Designing a minibinder for a thioredoxin domain-containing protein

The target is a thioredoxin domain-containing protein from Propionibacteriales.

Target sequence: MTRLVAGLAAAALLLSACSTAEDEGAGGTAGFVGGDGSVTIIAPEERSEAPALEGETLDGETLSTADFAGQPLIINVWGSWCAPCRAEAPELVKSSEELEGTANFLGINTRDTVAAALAFERSFGIGYPSLHDPDGVLLLEFAQLPPKAIPSTVVIDAEGRVAARVLGEVSASTLKGIVEDVNAS

Starting binder sequence: SEMEELLERVRMVMRLYFILLKRLKKTQKKNGGTKKGKREIRRIKRRLRILKRIMKRIVKKIDKVLQ

Predicted structure:
């Protein structure tokens, strides 16, 4: 019975994959859904270990999220093509400056070119690194995020566990509150 | 978590896997001998390894739900 169920599921998934394969190389906006602004803070006893993300930054350096242990880590999923991501960028810059020494910041630049992403960073004065995720593979590592939600922000506590998520635009005041709550717990 | 969400994630992983396999084959044929092509091949192969790891985790979760 288990083999028959697995076989049927694989066949159905292959048929679905064929019908959606036509958007290769399209712009980054196809199929992404803006978040509703919801904030979820996870109680310490309910937190699960965050995936260790490894990849290349926009500058071509190798970086791992394991390198940020010991402080909260704020991970922001963004693309230069994303209008709400542009709207939140000043708040992220403000937050990263205000929380310096208290929390680390890392972006995941998804479905974007390096050139466009670097122009975005320069335009807003973003000072923290981003991992380049042109195919959306790193975004899939987070079970806590809907696969197509952008922008999204995940807060990882100092112990490496997923402690909060924000679906949609985030403000500096919201991030400050989240980091204070995460550190108090 | 719901079985529907896990199956949607399987669908997305499989779609990306086949897209990246096609891109790998194309790059190997057209640009496989160039420095730029070899770098792109390495990047694609890394992404395929990540997708394989993600699929293993999803299958593990599906097995738990079915128990």
């Amino acid at each position: 019975m288990t083999r028959l169920v697995a076989g049927l599921a694989a066949a159905a998934l292959l048929l679905s994959a064929c019908s959606t394969a036509e958007d290769e190389g399209a712009g980054g906006t196809a199929g992404f859904v803006g978040g509703d602004g919801s904030v979820t803070i996870i109680a310490p006893e309910e937190r699960s270990e965050a995936p260790a993300l490894e990849g290349e930054t926009l500058d071509g350096e190798t970086l791992s999220t394991a390198d940020f242990a010991g402080q909260p880590l704020i991970i922001n999923v963004w693309g230069s093509w994303c209008a709400p991501c542009r709207a939140e960028a000043p708040e992220l810059v403000k937050s990263s400056e205000e929380l310096e020494g208290t929390a680390n910041f890392l972006g995941i630049n998804t479905r974007d070119t390096v050139a466009a992403a670097l122009a975005f960073e320069r335009s807003f004065g973003i000072g923290y690194p981003s991992l380049h995720d042109p195919d959306g593979v790193l975004l899939l590592e987070f079970a806590q995020l809907p696969p197509k939600a952008i922008p999204s922000t995940v807060v990882i506590d100092a112990e490496g566990r997923v402690a909060a998520r924000v679906l949609g635009e985030v403000s500096a005041s919201t991030l400050k509150g989240i980091v204070e709550d995460v550190n108090a717990s | 978590s719901e079985m529907e969400e896990l199956l949607e994630r399987v669908r997305m992983v499989m779609r990306l896997y086949f897209i990246l396999l096609k891109r790998l084959k194309k790059t190997q044929k057209k640009n496989g001998g160039t420095k730029k092509g070899k770098r792109e091949i390495r990047r694609i192969k890394r992404r395929l390894r990540i997708l394989k790891r993600i699929m293993k985790r999803i299958v593990k979760k599906i097995d738990k739900v079915l128990q």

Every structure and binding outcome described here is a computational prediction, not a measurement.

1. Problem: Arg43, in the binder's second helix, forms a salt bridge with target Glu56. Might the Arg43Phe variant be expected to bind more poorly than the starting design? Solution: No; it should bind better, and it becomes the current lead. Phe43 rests against target Pro134, a plausible partner for an aromatic ring. The binder also resettles, so the gain may be partly indirect: its Arg47 picks up target Asp133 and Leu138, its Arg9 trades a backbone hydrogen bond at target Ala143 for one at Leu140, and its Arg23 lets go of target Asp135.

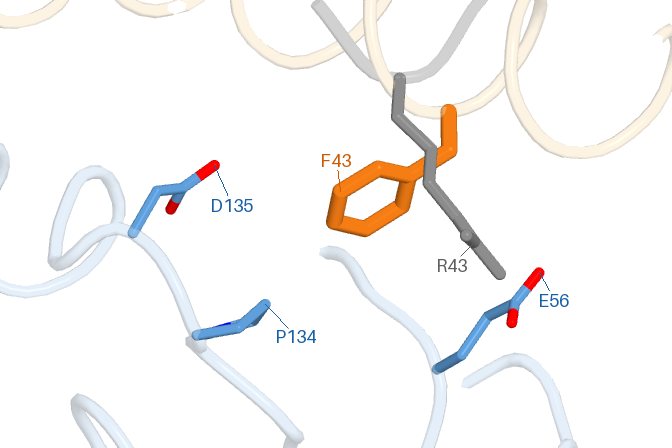
Arg43Phe beside target Glu56, Pro134 and Asp135, with the old side chain in gray, the new one in orange and target residues in blue. These views use one predicted model apiece and draw its polar contacts as dashes; only those that persist from model to model count as bonds in the text.

2. Problem: Binder Leu16, in the first helix, grazes target Asp135, Val137 and Leu140, while Phe43 contacts target Pro134. Claim: the variant with Leu16Asp and Phe43Tyr is a better binder than the current lead. Agree or disagree? Solution: Disagree; predicted binding is far worse, and no reliable binding arrangement emerges. An aspartate beside greasy residues and another acid is a likely culprit, though the edits are not separated here.

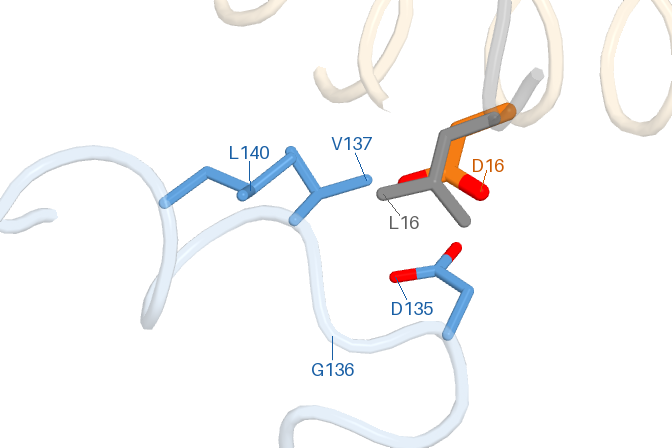
Leu16Asp near target Asp135, Val137 and Leu140.

3. Problem: Binder Arg53, in the second helix, makes a salt bridge to target Glu141. Does Arg53Tyr improve binding, or is it a liability? Solution: It is predicted to be a large liability. Tyr53 finds no lasting partner, and binder Arg47 slips off target Leu138. A neutral ring presumably cannot replace the positive charge facing Glu141.

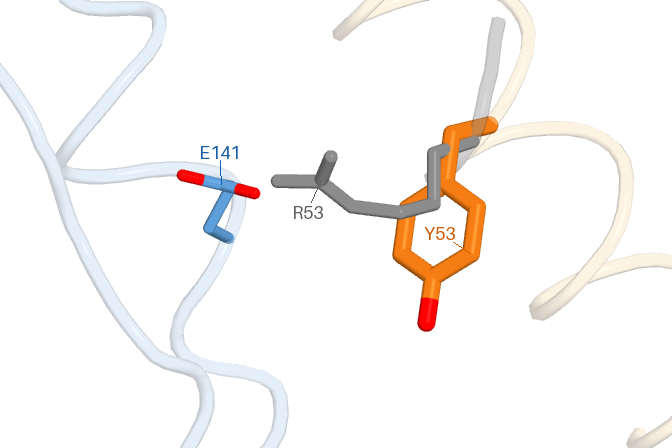
Arg53Tyr and target Glu141.

4. Problem: One helical turn along, binder Arg57 also pairs with target Glu141. Is binding preserved, improved, or reduced following Arg57Lys? Solution: Preserved, by prediction, and the current lead stays. Lys57 holds no regular contact, so this salt bridge seems dispensable, perhaps because Arg53 still serves Glu141 and lysine keeps a positive charge nearby.

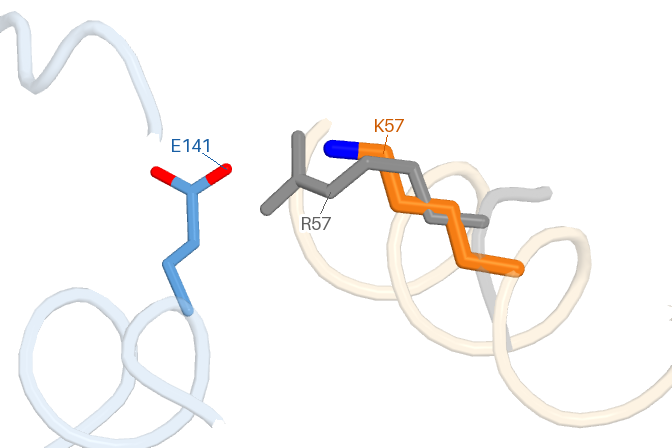
Arg57Lys and target Glu141.

5. Problem: Binder Leu7, early in the first helix, lies against target Leu13. Might the Leu7Met variant be expected to bind more poorly? Solution: No; binding should be similar, and the edit is not kept. Met7 does not maintain the contact, which suggests that it contributes little.

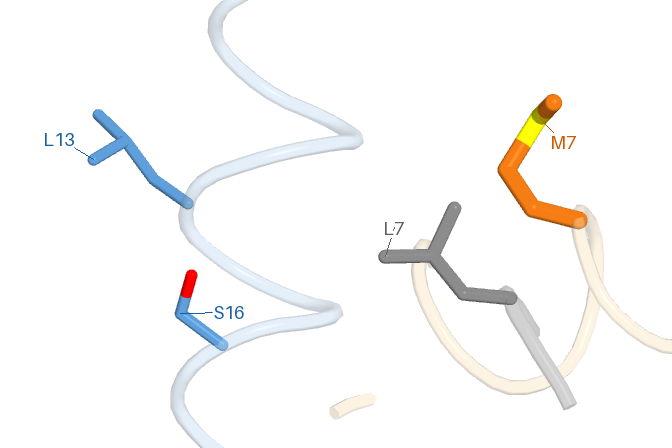
Leu7Met near target Leu13 and Ser16.

6. Problem: Binder Arg39, in the second helix, has no regular target partner, and Phe43 sits on target Pro134. Claim: Arg39Ala with Phe43Met makes a better binder than the current lead. Agree or disagree? Solution: Disagree; it is predicted to bind far worse. Neither new side chain engages the target. The binder moves, its Arg9 returning from target Leu140 to Ala143 and its Arg47 exchanging target Leu138 for Pro134. Losing the ring may undo the earlier gain, although Arg39Ala could contribute.

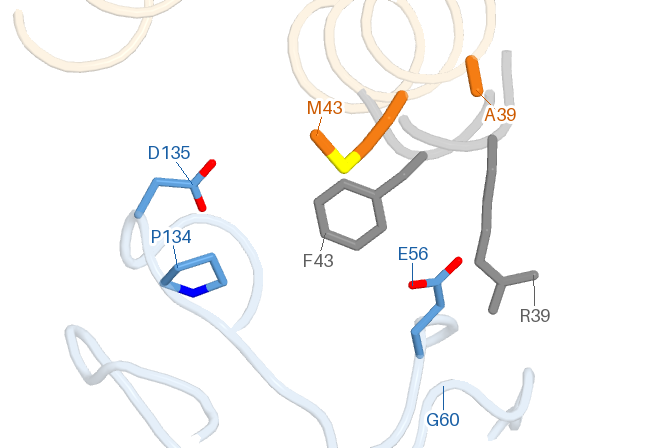
Phe43Met and Arg39Ala, with target Glu56, Pro134 and Asp135.

7. Problem: Binder Arg15, in the first helix, brushes target Glu24, and Phe43 again starts on target Pro134. Does Arg15Tyr with Phe43Met improve binding, or is it a liability? Solution: The pair is a predicted liability. Tyr15 has no consistent partner, Met43 only skims target Glu56, and binder Arg47 loses target Asp133 and Leu138 while leaning onto Pro134 and Asp135. Both Met43 variants fall behind, which suggests, without proving, that flexible methionine is a poor substitute for a ring.

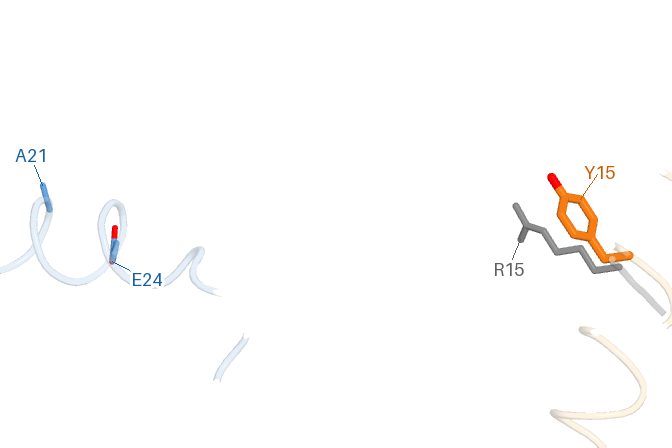
Arg15Tyr near target Ala21 and Glu24.

8. Problem: In the binder's first helix, Arg11 lies against target Ala17, and Leu20 lightly touches target Asp135 and Val137. Is binding preserved, improved, or reduced following Arg11Trp and Leu20Ile? Solution: Reduced, according to the prediction. Trp11 makes no lasting contact, Ile20 settles against Asp135, and binder Arg47 leaves target Leu138. These contacts do not reveal which edit is responsible.

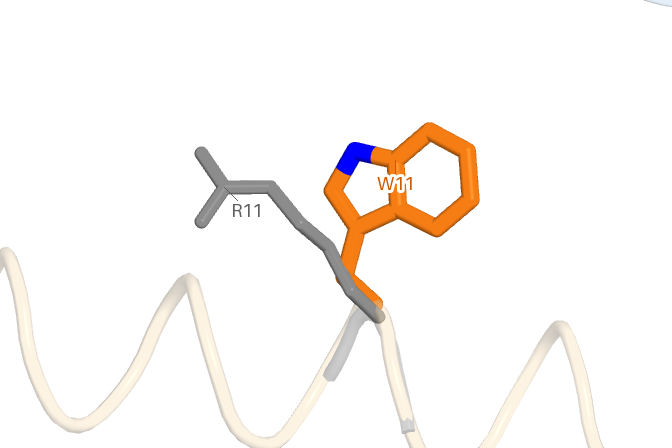
Arg11Trp, with the old binder overlaid on the new pose and no target residue near enough to draw.

9. Problem: Binder Arg46, in the second helix, forms a salt bridge with target Glu56. Might the Arg46Glu variant be expected to bind more poorly? Solution: No; binding should be similar, and the current lead stands. The binder adjusts its position, its Arg47 comes off target Leu138, and its Glu46 ends up near the like-charged target Glu54. Tolerating a charge reversal suggests that this acidic patch matters little.

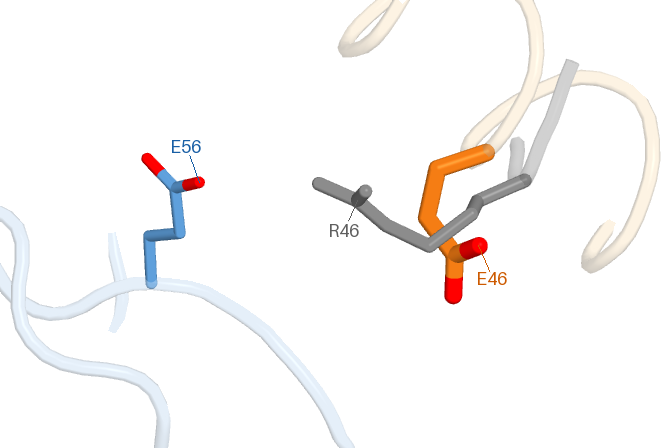
Arg46Glu and target Glu56.

10. Problem: Binder Arg47 forms salt bridges with target Asp133 and Asp135 and lies across Val137 and Leu138. Nearby, binder Ile50 contacts target Val137 and Glu141. Claim: Arg47Ile with Ile50Lys makes a better binder than the current lead. Agree or disagree? Solution: Disagree; predicted binding is far worse, with no trustworthy placement of the binder. The pair removes the bridges to the aspartates and puts a charge by nonpolar Val137, and either could be costly.

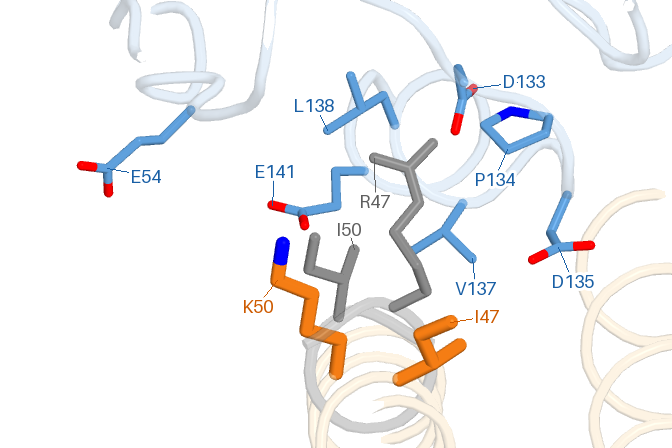
Arg47Ile and Ile50Lys, with target Asp133, Asp135, Val137, Leu138 and Glu141.

11. Problem: Binder Met12, in the first helix, nestles against target Leu140 and Pro147, while Ile54, in the second, meets target Leu140 and Glu141. Does Met12Ile with Ile54Val improve binding, or is it a liability? Solution: It improves predicted binding, and this variant becomes the current lead. Both positions keep their partners, while the binder shifts and its Arg9 gains contact with target Pro147. Compact, branched side chains may seat better around Leu140, but neither edit can be credited alone.

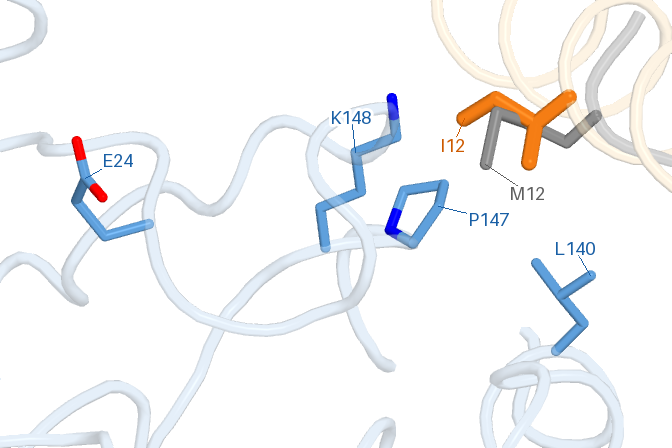
Met12Ile near target Leu140, Pro147 and Lys148.

12. Problem: In the current lead, binder Arg47 bridges to target Asp133 and Asp135 and contacts Val137. Is binding preserved, improved, or reduced following Arg47Leu? Solution: Predicted binding is greatly reduced. Leu47 has no stable partner, and the binder docks differently. With Phe43 as its neighbor, Arg47 appears to supply the polar anchor at these aspartates.

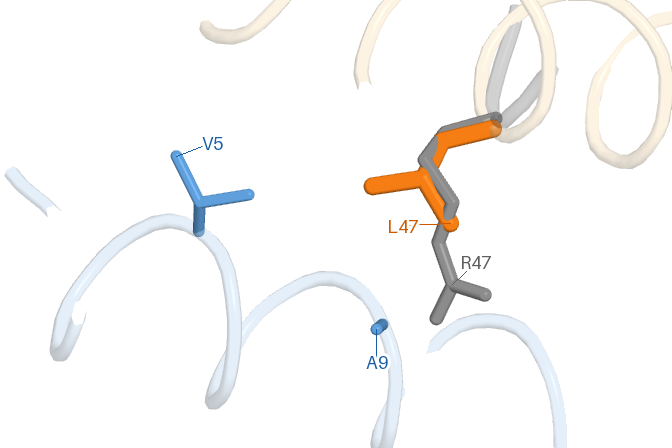
Arg47Leu, with target Val5 and Ala9 and the old binder overlaid on the new pose.

13. Problem: Binder Leu16 grazes target Asp135, Val137 and Leu140, and binder Ile50 lies on target Val137 and Glu141. Might the variant with Leu16Val and Ile50Val be expected to bind more poorly? Solution: Yes, poorer binding is expected. Both valines keep the same partners, but binder Val54 loses target Leu140, while binder Met14 and Arg15 gain contacts with target Leu14 and Glu24, respectively. Shortening both side chains may leave the space around Val137 underfilled.

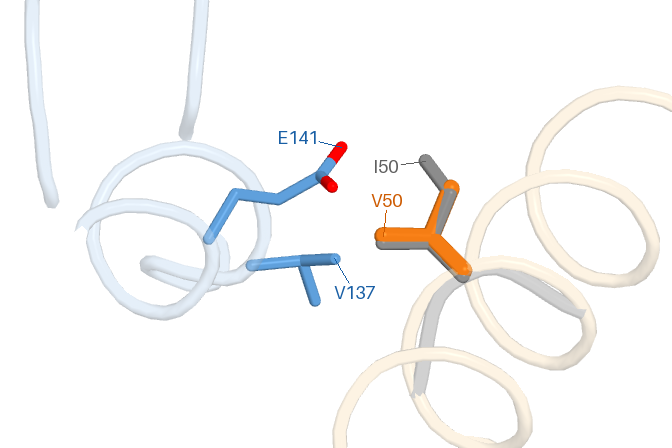
Ile50Val beside target Val137 and Glu141, with the old binder overlaid on the new pose.

14. Problem: Binder Ile19, in the first helix, has no persistent contact with the target. Claim: the Ile19Ser variant is a better binder than the current lead. Agree or disagree? Solution: Disagree; predicted binding is about equal, so Ile19 stays. Ser19 does not engage the target either, which probably explains why a small polar residue is tolerated.

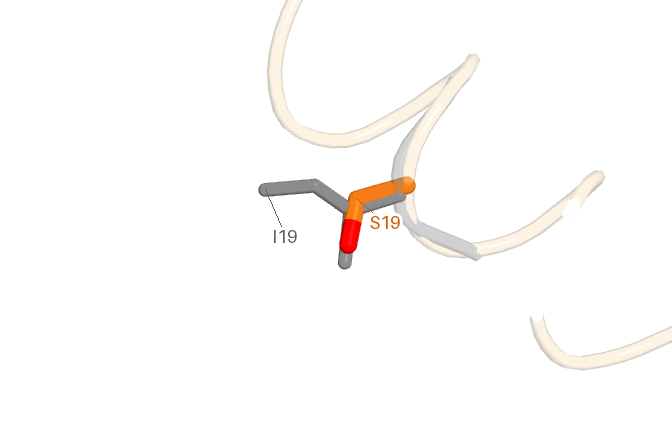
Ile19Ser, with the old binder overlaid on the new pose and no target residue within drawing range.

15. Problem: Binder Phe43 rests on target Pro134, and binder Arg47 pairs with target Asp133 and Asp135 while touching Val137. Does Phe43Tyr with Arg47Leu improve binding, or is it a liability? Solution: It improves predicted binding, and both edits enter the current lead. Tyr43 lies against Asp135 and hydrogen-bonds to it, Leu47 covers Asp135 and Val137, and binder Arg23 regains its salt bridge to Asp135. Arg47Leu alone was very damaging in the same background, so tyrosine makes the difference. Its hydroxyl probably takes over the polar anchoring, freeing position 47 for nonpolar packing.

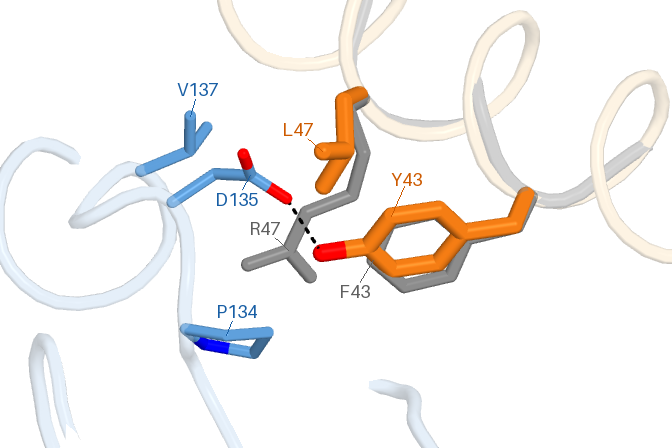
Arg47Leu and Phe43Tyr by target Pro134, Asp135 and Val137, with the old binder overlaid on the new pose.

16. Problem: Binder Lys36 and Ile58, both in the second helix, have no regular target partners. Is binding preserved, improved, or reduced following Lys36Ala and Ile58Ala? Solution: Preserved, by prediction, and the current lead is unchanged. Neither alanine engages the target, consistent with both positions lying outside the interface.

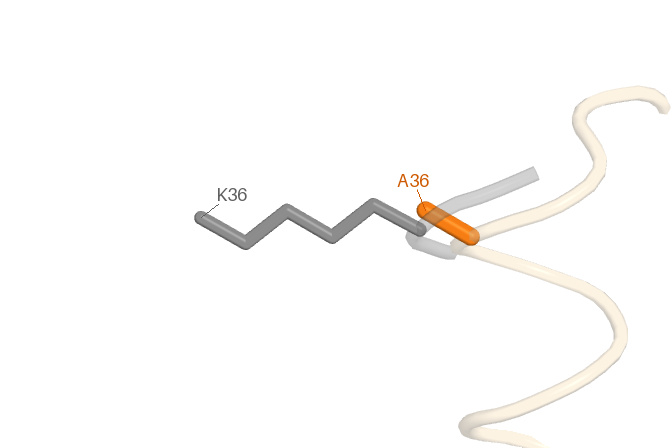
Lys36Ala, with no target residue near enough to show.

17. Problem: In the binder's first helix, Val10 touches target Leu13, while Phe18 has no lasting target contact. Might the variant with Val10Tyr and Phe18Leu be expected to bind more poorly? Solution: Yes, poorer binding is expected. The binder takes up a different position, with Tyr10 on target Val137 and Leu18 against target Glu54, Gly55 and Thr62. These contacts seem not to repay the loss of the previous arrangement, and either edit could have caused the move.

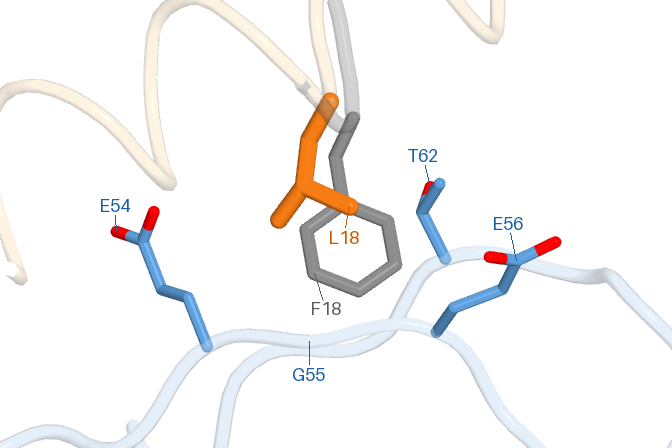
Phe18Leu near target Glu54, Gly55, Glu56 and Thr62, with the old binder overlaid on the new pose.

The best design overall is variant 15, which differs from the start by Met12Ile, Arg43Tyr, Arg47Leu and Ile54Val. It is predicted to bind far better than the starting design, and its interface is modelled with confidence.

Final binder sequence: SEMEELLERVRIVMRLYFILLKRLKKTQKKNGGTKKGKREIRYIKRLLRILKRVMKRIVKKIDKVLQ

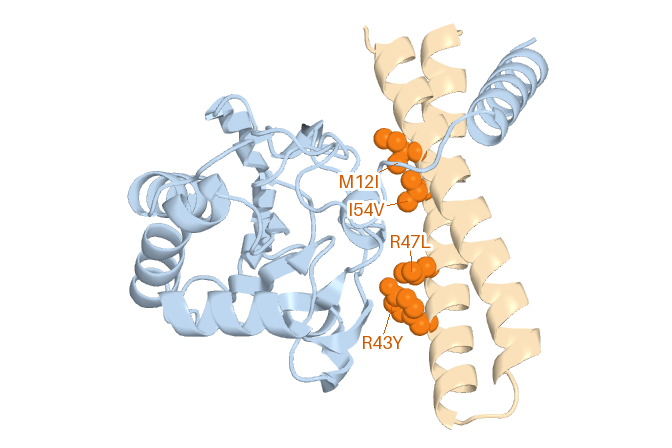
The final complex, with the target in pale blue, the binder in pale orange and side chains that differ from the start as orange spheres.

The predictions favor a binder that covers target Val137, Leu140 and Pro147 with nonpolar side chains and gives the flanking acids polar partners. Binder Leu47, Ile50 and Leu51 cover Val137, and binder Ile12 meets Leu140 and Pro147, an edit favored together with Val54. Target Asp135 is best served by binder Tyr43, supported by Arg23, and target Glu141 by binder Arg53. Binder Arg9 hydrogen-bonds to the target backbone at Phe142 and Leu145, though it was never varied. Binder positions 7, 19, 36, 46, 57 and 58 tolerate the edits tried.

The predictions argue against replacing binder Arg53 with a neutral ring, or removing Arg47 without Tyr43 to hold target Asp135. On the weaker evidence of paired edits, they also discourage methionine at binder position 43, and charged or shortened side chains at positions 16 and 50, beside target Val137.